The target is a 4Fe-4S ferredoxin-type domain-containing protein.

Target sequence: MSETNKKTKVFFPVIAKEECKGCERCVTACPKSVLRMESGLNAMGHPHAVYIGEACTGCGACFYSCPEPGAITIIEESDDDEKKERK

Starting minibinder sequence: SRRRDAYYYARNLYRNQKYYYEKIKNGEDARESRRIMRNSARGHLRYLRRLLKEAGLGDIDVDVEELRELAKNNPEELVRRLKEIREKVAEKLN

All structures and binding outcomes here are computed predictions, not measurements.

## Step 1: R42I

Binder R42, on helix 2, sits close to the like charge of target K9. For binding to the target, R42I is predicted to be strongly detrimental, and the parent stays. The variant cannot be placed reliably, so there are no contacts to read. Possibly a hydrophobic, β-branched side chain suits this charged neighborhood so poorly that relieving the repulsion cannot compensate.

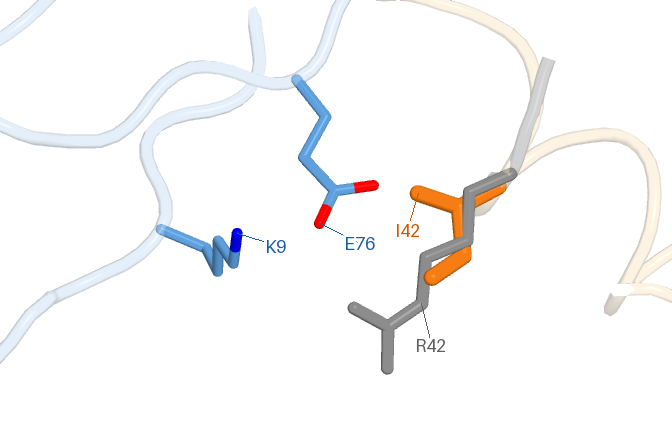
R42I laid onto the parent's pose near target K9 and E76, with the old side chain gray, the new one orange and target residues blue. In every panel, a dashed line is a polar contact in that particular model; only those that persist from model to model count as bonds in the text.

## Step 2: G43I

Binder G43, on helix 2, only grazes target E76. The predicted effect of G43I on binding is positive, and this variant becomes the parent. The isoleucine rests against target F11, G58, I74 and E76, while binder R42 leaves target K9 and pairs with D81. The likely gain comes from covering a hydrophobic patch that glycine leaves open.

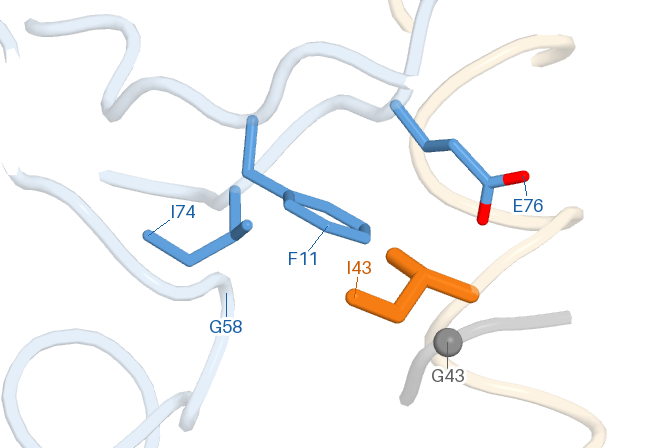
G43I with target F11, G58, I74 and E76.

## Step 3: Y47Q

Binder Y47, a turn further along helix 2, hydrogen-bonds to the backbone of target G58. For the binder carrying Y47Q, the modelled association is on par with the parent, which is kept. Glutamine only brushes target C59, suggesting that the tyrosine's hydrogen bond contributes little.

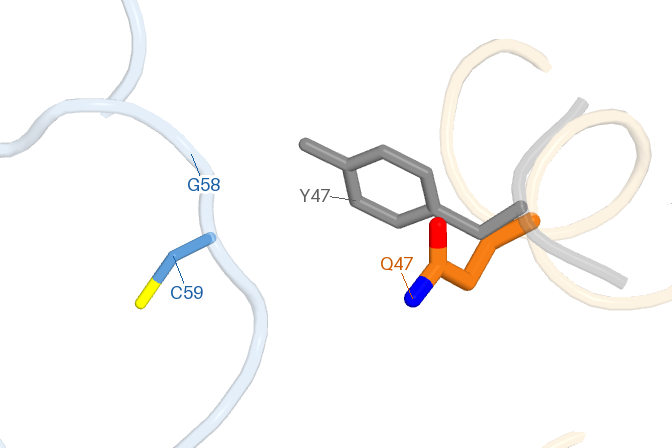
Y47Q beside target G58 and C59.

## Step 4: R35K and I43Q

On binder helix 2, R35 forms a salt bridge with target E77 and touches E85, while I43 contacts target F11, G58, I74 and E76. If R35K and I43Q are introduced, binding is expected to weaken, so neither is kept. Lysine preserves the salt bridge. Glutamine keeps target F11 and bonds to the G58 backbone, but loses I74 and E76. Reduced hydrophobic contact is a plausible cause, though the substitutions are not separated.

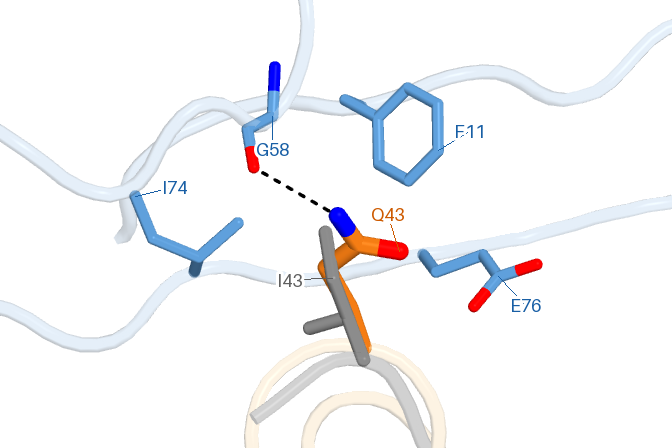
I43Q among target F11, G58, I74 and E76.

## Step 5: D5R, Y19F and N39L

On binder helix 1, D5 hydrogen-bonds to target Y64, and Y19 lies against target E19 and G70. On helix 2, N39 contacts target I75, hydrogen-bonds to E77 and makes a backbone-to-backbone bond with E76. Predicted binding with D5R, Y19F and N39L improves, and all three are carried forward.

Arginine now lies against target Y64, and phenylalanine keeps the tyrosine's contacts. Leucine gives up the hydrogen bond to target E77 but retains the packing and the backbone bond. These sites may value packing over side-chain hydrogen bonds, but no single substitution can take the credit.

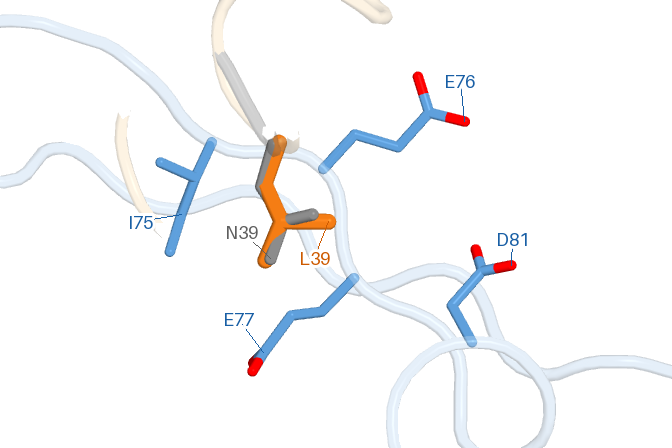
N39L with target I75, E76, E77 and D81.

## Step 6: F19Y and I43P

Binder F19 rests on target E19 and G70, and binder I43 on target F11, G58 and I74. F19Y with I43P is computed to be detrimental to binding, and the parent stands. Tyrosine adds a hydrogen bond to target E19, while proline keeps target F11 but trades G58 and I74 for I75 and E76. Proline probably strains helix 2, although its effect is not isolated.

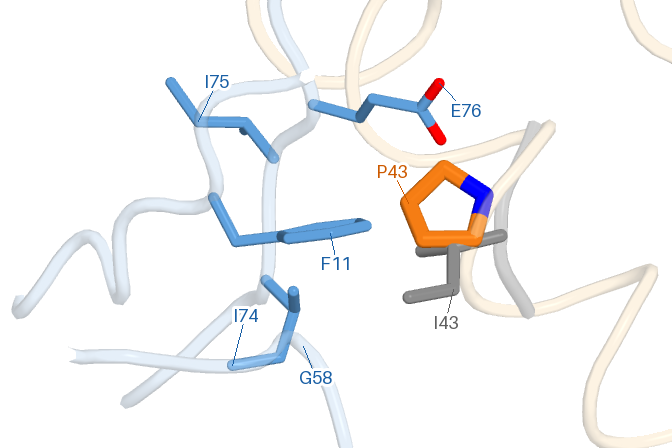
I43P with target F11, G58, I74, I75 and E76.

## Step 7: R5D and F19L

Binder R5 leans on target Y64, and binder F19 on target E19 and G70. The modelled effect of R5D and F19L is strongly negative, so both are dropped. Aspartate regains its hydrogen bond and leucine reaches the ring's former partners, but binder Y8 loses target Y64 and binder N12 its bond to the target F63 backbone. Helix 1 may seat less well, though the contacts hardly explain so large a loss.

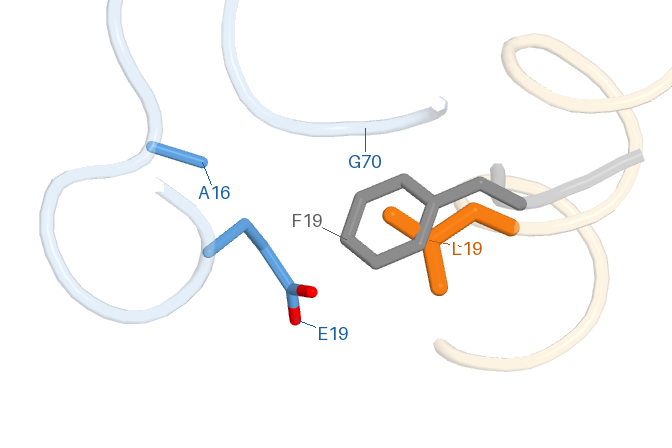
F19L near target A16, E19 and G70.

## Step 8: F19R and R38K

Binder F19 covers target E19 and G70, while R38, on binder helix 2, pairs with target E85. With F19R and R38K, association is predicted to be disfavored relative to the parent, which remains. Lysine keeps its salt bridge, and binder R19 and K23 both gain one to target E19. Such bridges, if exposed to water, may be worth less than an aromatic ring, though R38K could also contribute.

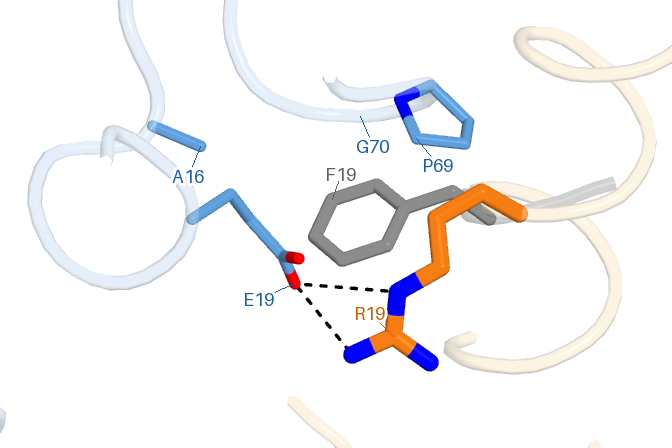
F19R near target A16, E19, P69 and G70.

## Step 9: R15Y, S40F and I43Q

Binder R15, on helix 1, bonds to the target P67 backbone and lies against P69. On binder helix 2, S40 skims target T73 to I75, and I43 contacts target F11, G58 and I74. Introducing R15Y, S40F and I43Q is expected to weaken binding greatly, and none is kept. No dependable binding geometry emerges. Phenylalanine may be too large to fit against the target strand, but the other substitutions also replace residues that make useful contacts.

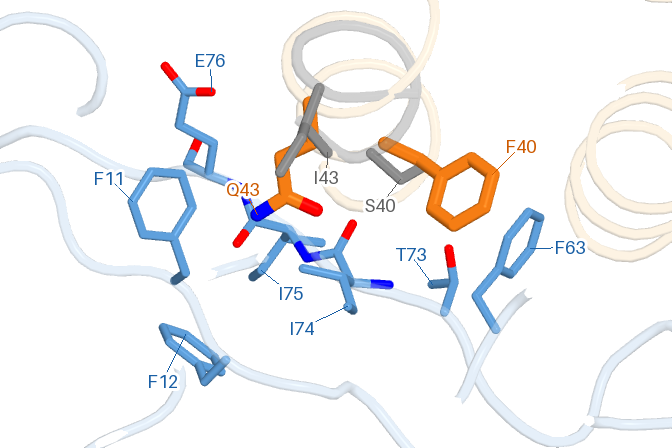
I43Q and S40F laid onto the parent's pose, with target F11, F12, F63 and T73 to E76.

## Step 10: N16Q, F19N and L39K

Binder N16, on helix 1, touches target F63 and bonds to the P69 backbone. Binder F19 meets target E19 and G70, and binder L39 runs along target I75 to E77. Computed binding with N16Q, F19N and L39K worsens sharply, leaving the parent in place.

Glutamine bonds to target T73 and the I72 backbone, and lysine adds a salt bridge to target E77, but asparagine scarcely reaches target P69 and G70. One reading is that the new polar contacts cannot repay the lost ring packing.

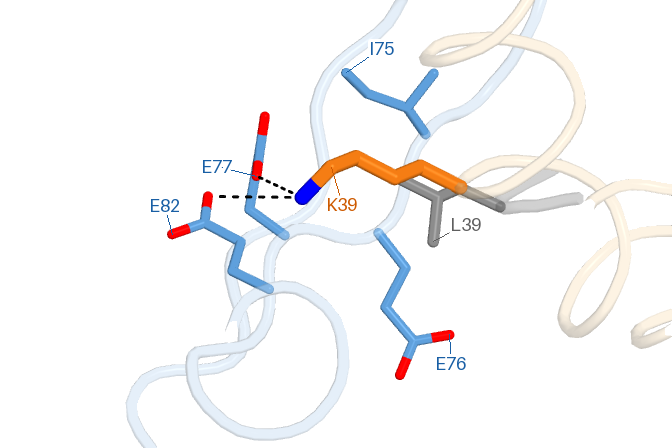
L39K with target I75, E76, E77 and E82.

## Step 11: Y8K and L39E

Binder Y8, on helix 1, sits against target Y64, while binder L39 contacts target I75 and E77 and bonds through its backbone to E76. For binding, Y8K with L39E is predicted to be highly detrimental, and both are discarded. The modelled complex is too uncertain to interpret. Glutamate beside the acidic target E76 and E77 is a likely liability, as is losing the tyrosine ring.

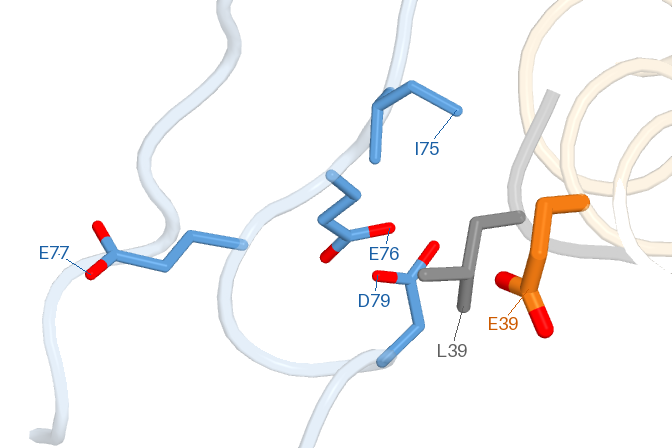
L39E with target I75, E76, E77 and D79.

## Step 12: R15W

Binder R15 holds a target loop through the P67 backbone and the P69 ring. The computed effect of R15W on binding is strongly negative, and the parent is retained. The variant has no reliable placement, but a rigid indole presumably cannot reproduce the way arginine reaches past one proline to donate a hydrogen bond to another.

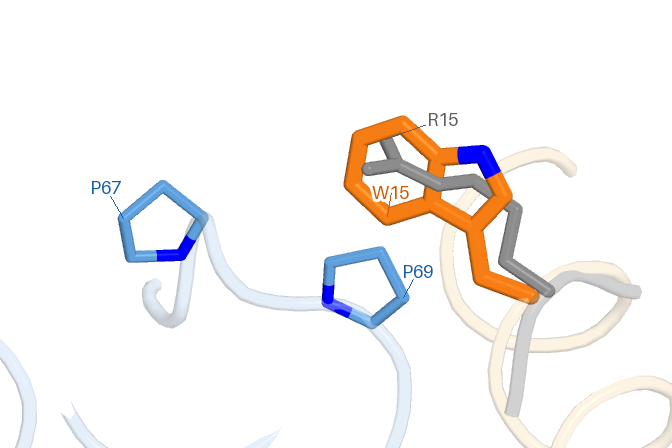
R15W beside target P67 and P69.

## Step 13: N12F, F19W and L39P

Binder N12, on helix 1, touches target F63 and bonds to the backbone of F63 and Y64. Binder F19 contacts target E19 and G70, and binder L39 lines target I75 to E77. For the binder carrying N12F, F19W and L39P, predicted association is heavily disfavored relative to the parent, which stays.

No trustworthy pose is available to apportion the loss. Phenylalanine cannot make asparagine's hydrogen bonds, tryptophan may crowd its site, and proline may distort the backbone that meets target E76.

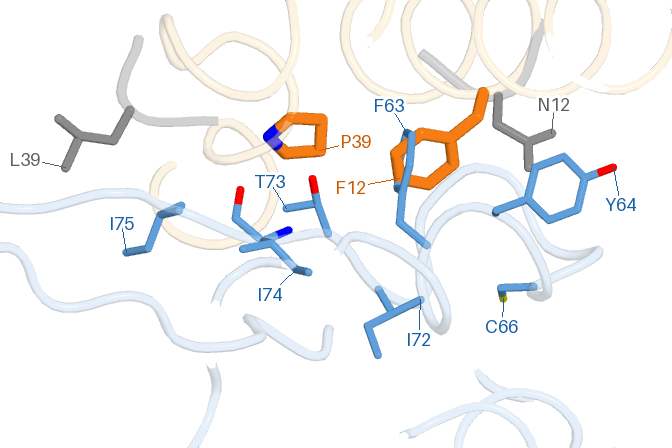
N12F and L39P laid onto the parent's pose, with target F63, Y64, C66 and I72 to I75.

## Step 14: R42N and Y47L

Binder R42 now lies against target E76, bonds to its backbone and pairs with D81. Binder Y47 contacts target G58 and C59 and bonds to the G58 backbone. If R42N and Y47L are introduced, binding is expected to improve, and this variant becomes the parent.

Asparagine hydrogen-bonds to target E76, leucine only skirts target G58 to G60, and binder H44 gains a bond to the target I74 backbone. Smaller side chains may let helix 2 settle better against the strand, though neither substitution is tested alone.

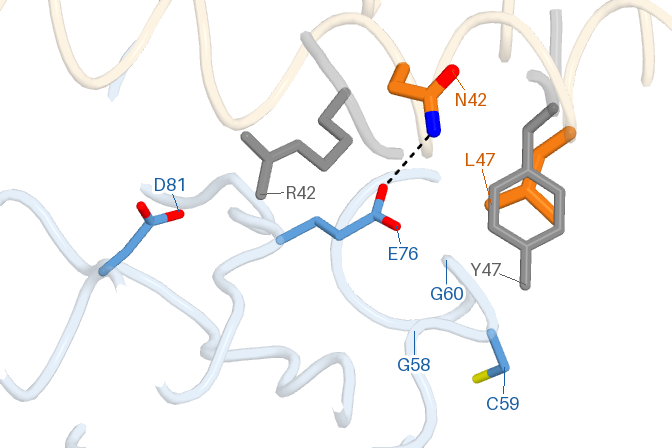
R42N and Y47L with target G58, C59, G60, E76 and D81.

## Step 15: Y9E and N42L

Binder Y9, on helix 1, spans target G60, F63 and Y64, and binder N42 bonds to target E76. Modelled binding with Y9E and N42L worsens, so neither goes forward. Glutamate retains only target F63, and leucine makes little contact with target E76. Lost aromatic coverage and the lost hydrogen bond could both matter, and the latter fits the result for R42I.

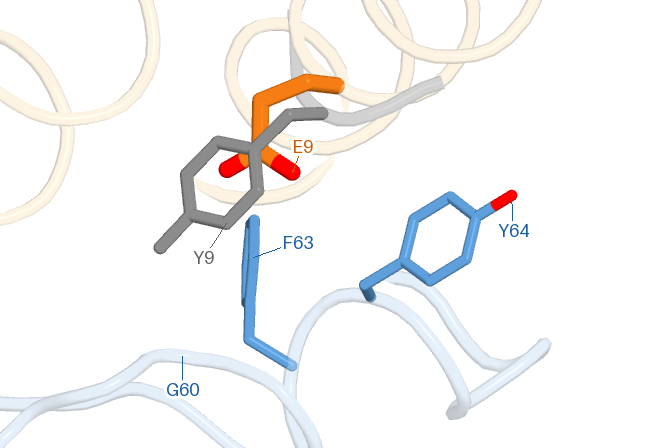
Y9E with target G60, F63 and Y64.

## Step 16: Y20N

Binder Y20, on helix 1, makes only glancing contact with target G70 and T73. For binding to the target, Y20N is predicted to be neutral, and the parent keeps its tyrosine. Asparagine finds no lasting partner, and binder N16 loses its bond to target T73. Position 20 appears to be peripheral.

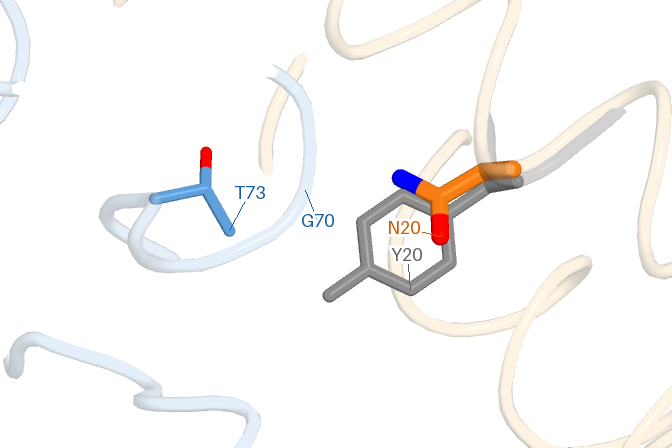
Y20N near target G70 and T73.

## Step 17: R5L, L13F and R46H

On binder helix 1, R5 touches target Y64 and L13 touches target F63. Binder R46, on helix 2, forms a salt bridge with target E76. The predicted effect of R5L, L13F and R46H is strongly negative, and the parent is unchanged.

Both helix 1 replacements keep their partners, but histidine has no stable contact, and binder N12 and H44 lose hydrogen bonds to target F63 and T73, respectively. The missing salt bridge or crowding around target F63 could be responsible.

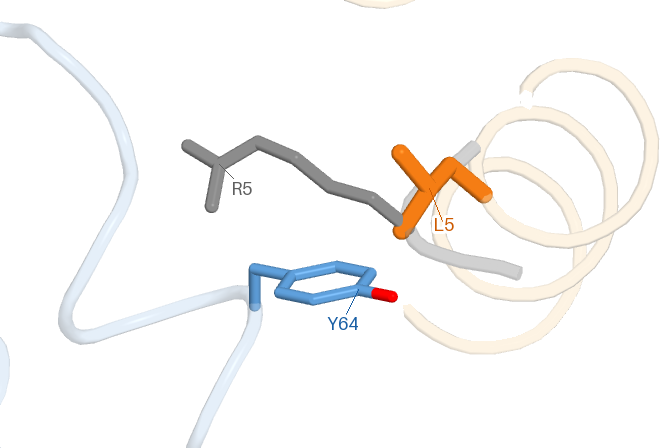
R5L beside target Y64.

## Step 18: R15F

Binder R15 bonds to the target P67 backbone and rests on P69. With R15F, computed association is strongly disfavored relative to the parent, so arginine stays. Phenylalanine still touches target P69 but cannot make the hydrogen bond. Binder Y8 also loses target Y64, and binder N12 and H44 lose bonds to target F63 and T73. Taken with R15W, this suggests that ring packing cannot replace arginine's polar hold on the loop.

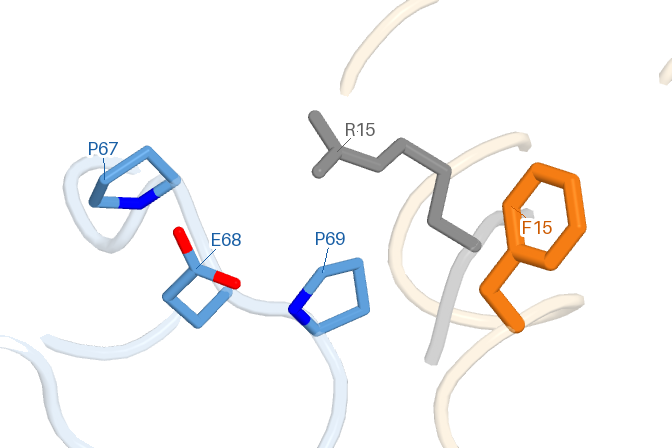
R15F with target P67, E68 and P69.

## What the target wants

The best design overall is the one from step 14, carrying D5R, Y19F, N39L, R42N, G43I and Y47L. It is predicted to bind far better than the start, and its interface is modelled with confidence.

Final sequence: SRRRRAYYYARNLYRNQKFYYEKIKNGEDARESRRIMRLSANIHLRLLRRLLKEAGLGDIDVDVEELRELAKNNPEELVRRLKEIREKVAEKLN

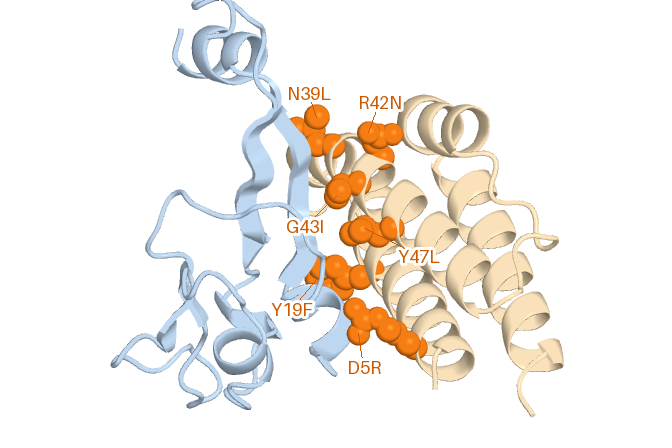
The whole final complex, with the target pale blue, the binder pale orange and side chains that differ from the start as orange spheres.

On binder helix 1, the predictions favor covering target F63 and Y64 with R5, aromatic Y8 and Y9, and aliphatic L13. Binder N12, R15 and N16 supply hydrogen bonds to the target backbone, with the clearest evidence for arginine at 15. Binder F19 provides a ring against target E19 and G70.

On helix 2, they favor hydrophobic L39 and I43 along the target strand, with isoleucine's benefit against target F11 and I74 seen in isolation. Polar binder residues surround them: N42 and R46 meet target E76, R35 pairs with target E77 and E85, and H44 bonds to target T73 and I74. Binder positions 20 and 47 appear tolerant.

The predictions argue most directly against aromatics at binder position 15 and isoleucine at 42. From combined substitutions, and so less certainly, they also disfavor proline in helix 2, charge at 39, bulk at 12 or 40, glutamine at 43, and loss of the rings at 8, 9 or 19. Although the target surface is acidic, extra salt bridges do not by themselves ensure better predicted binding.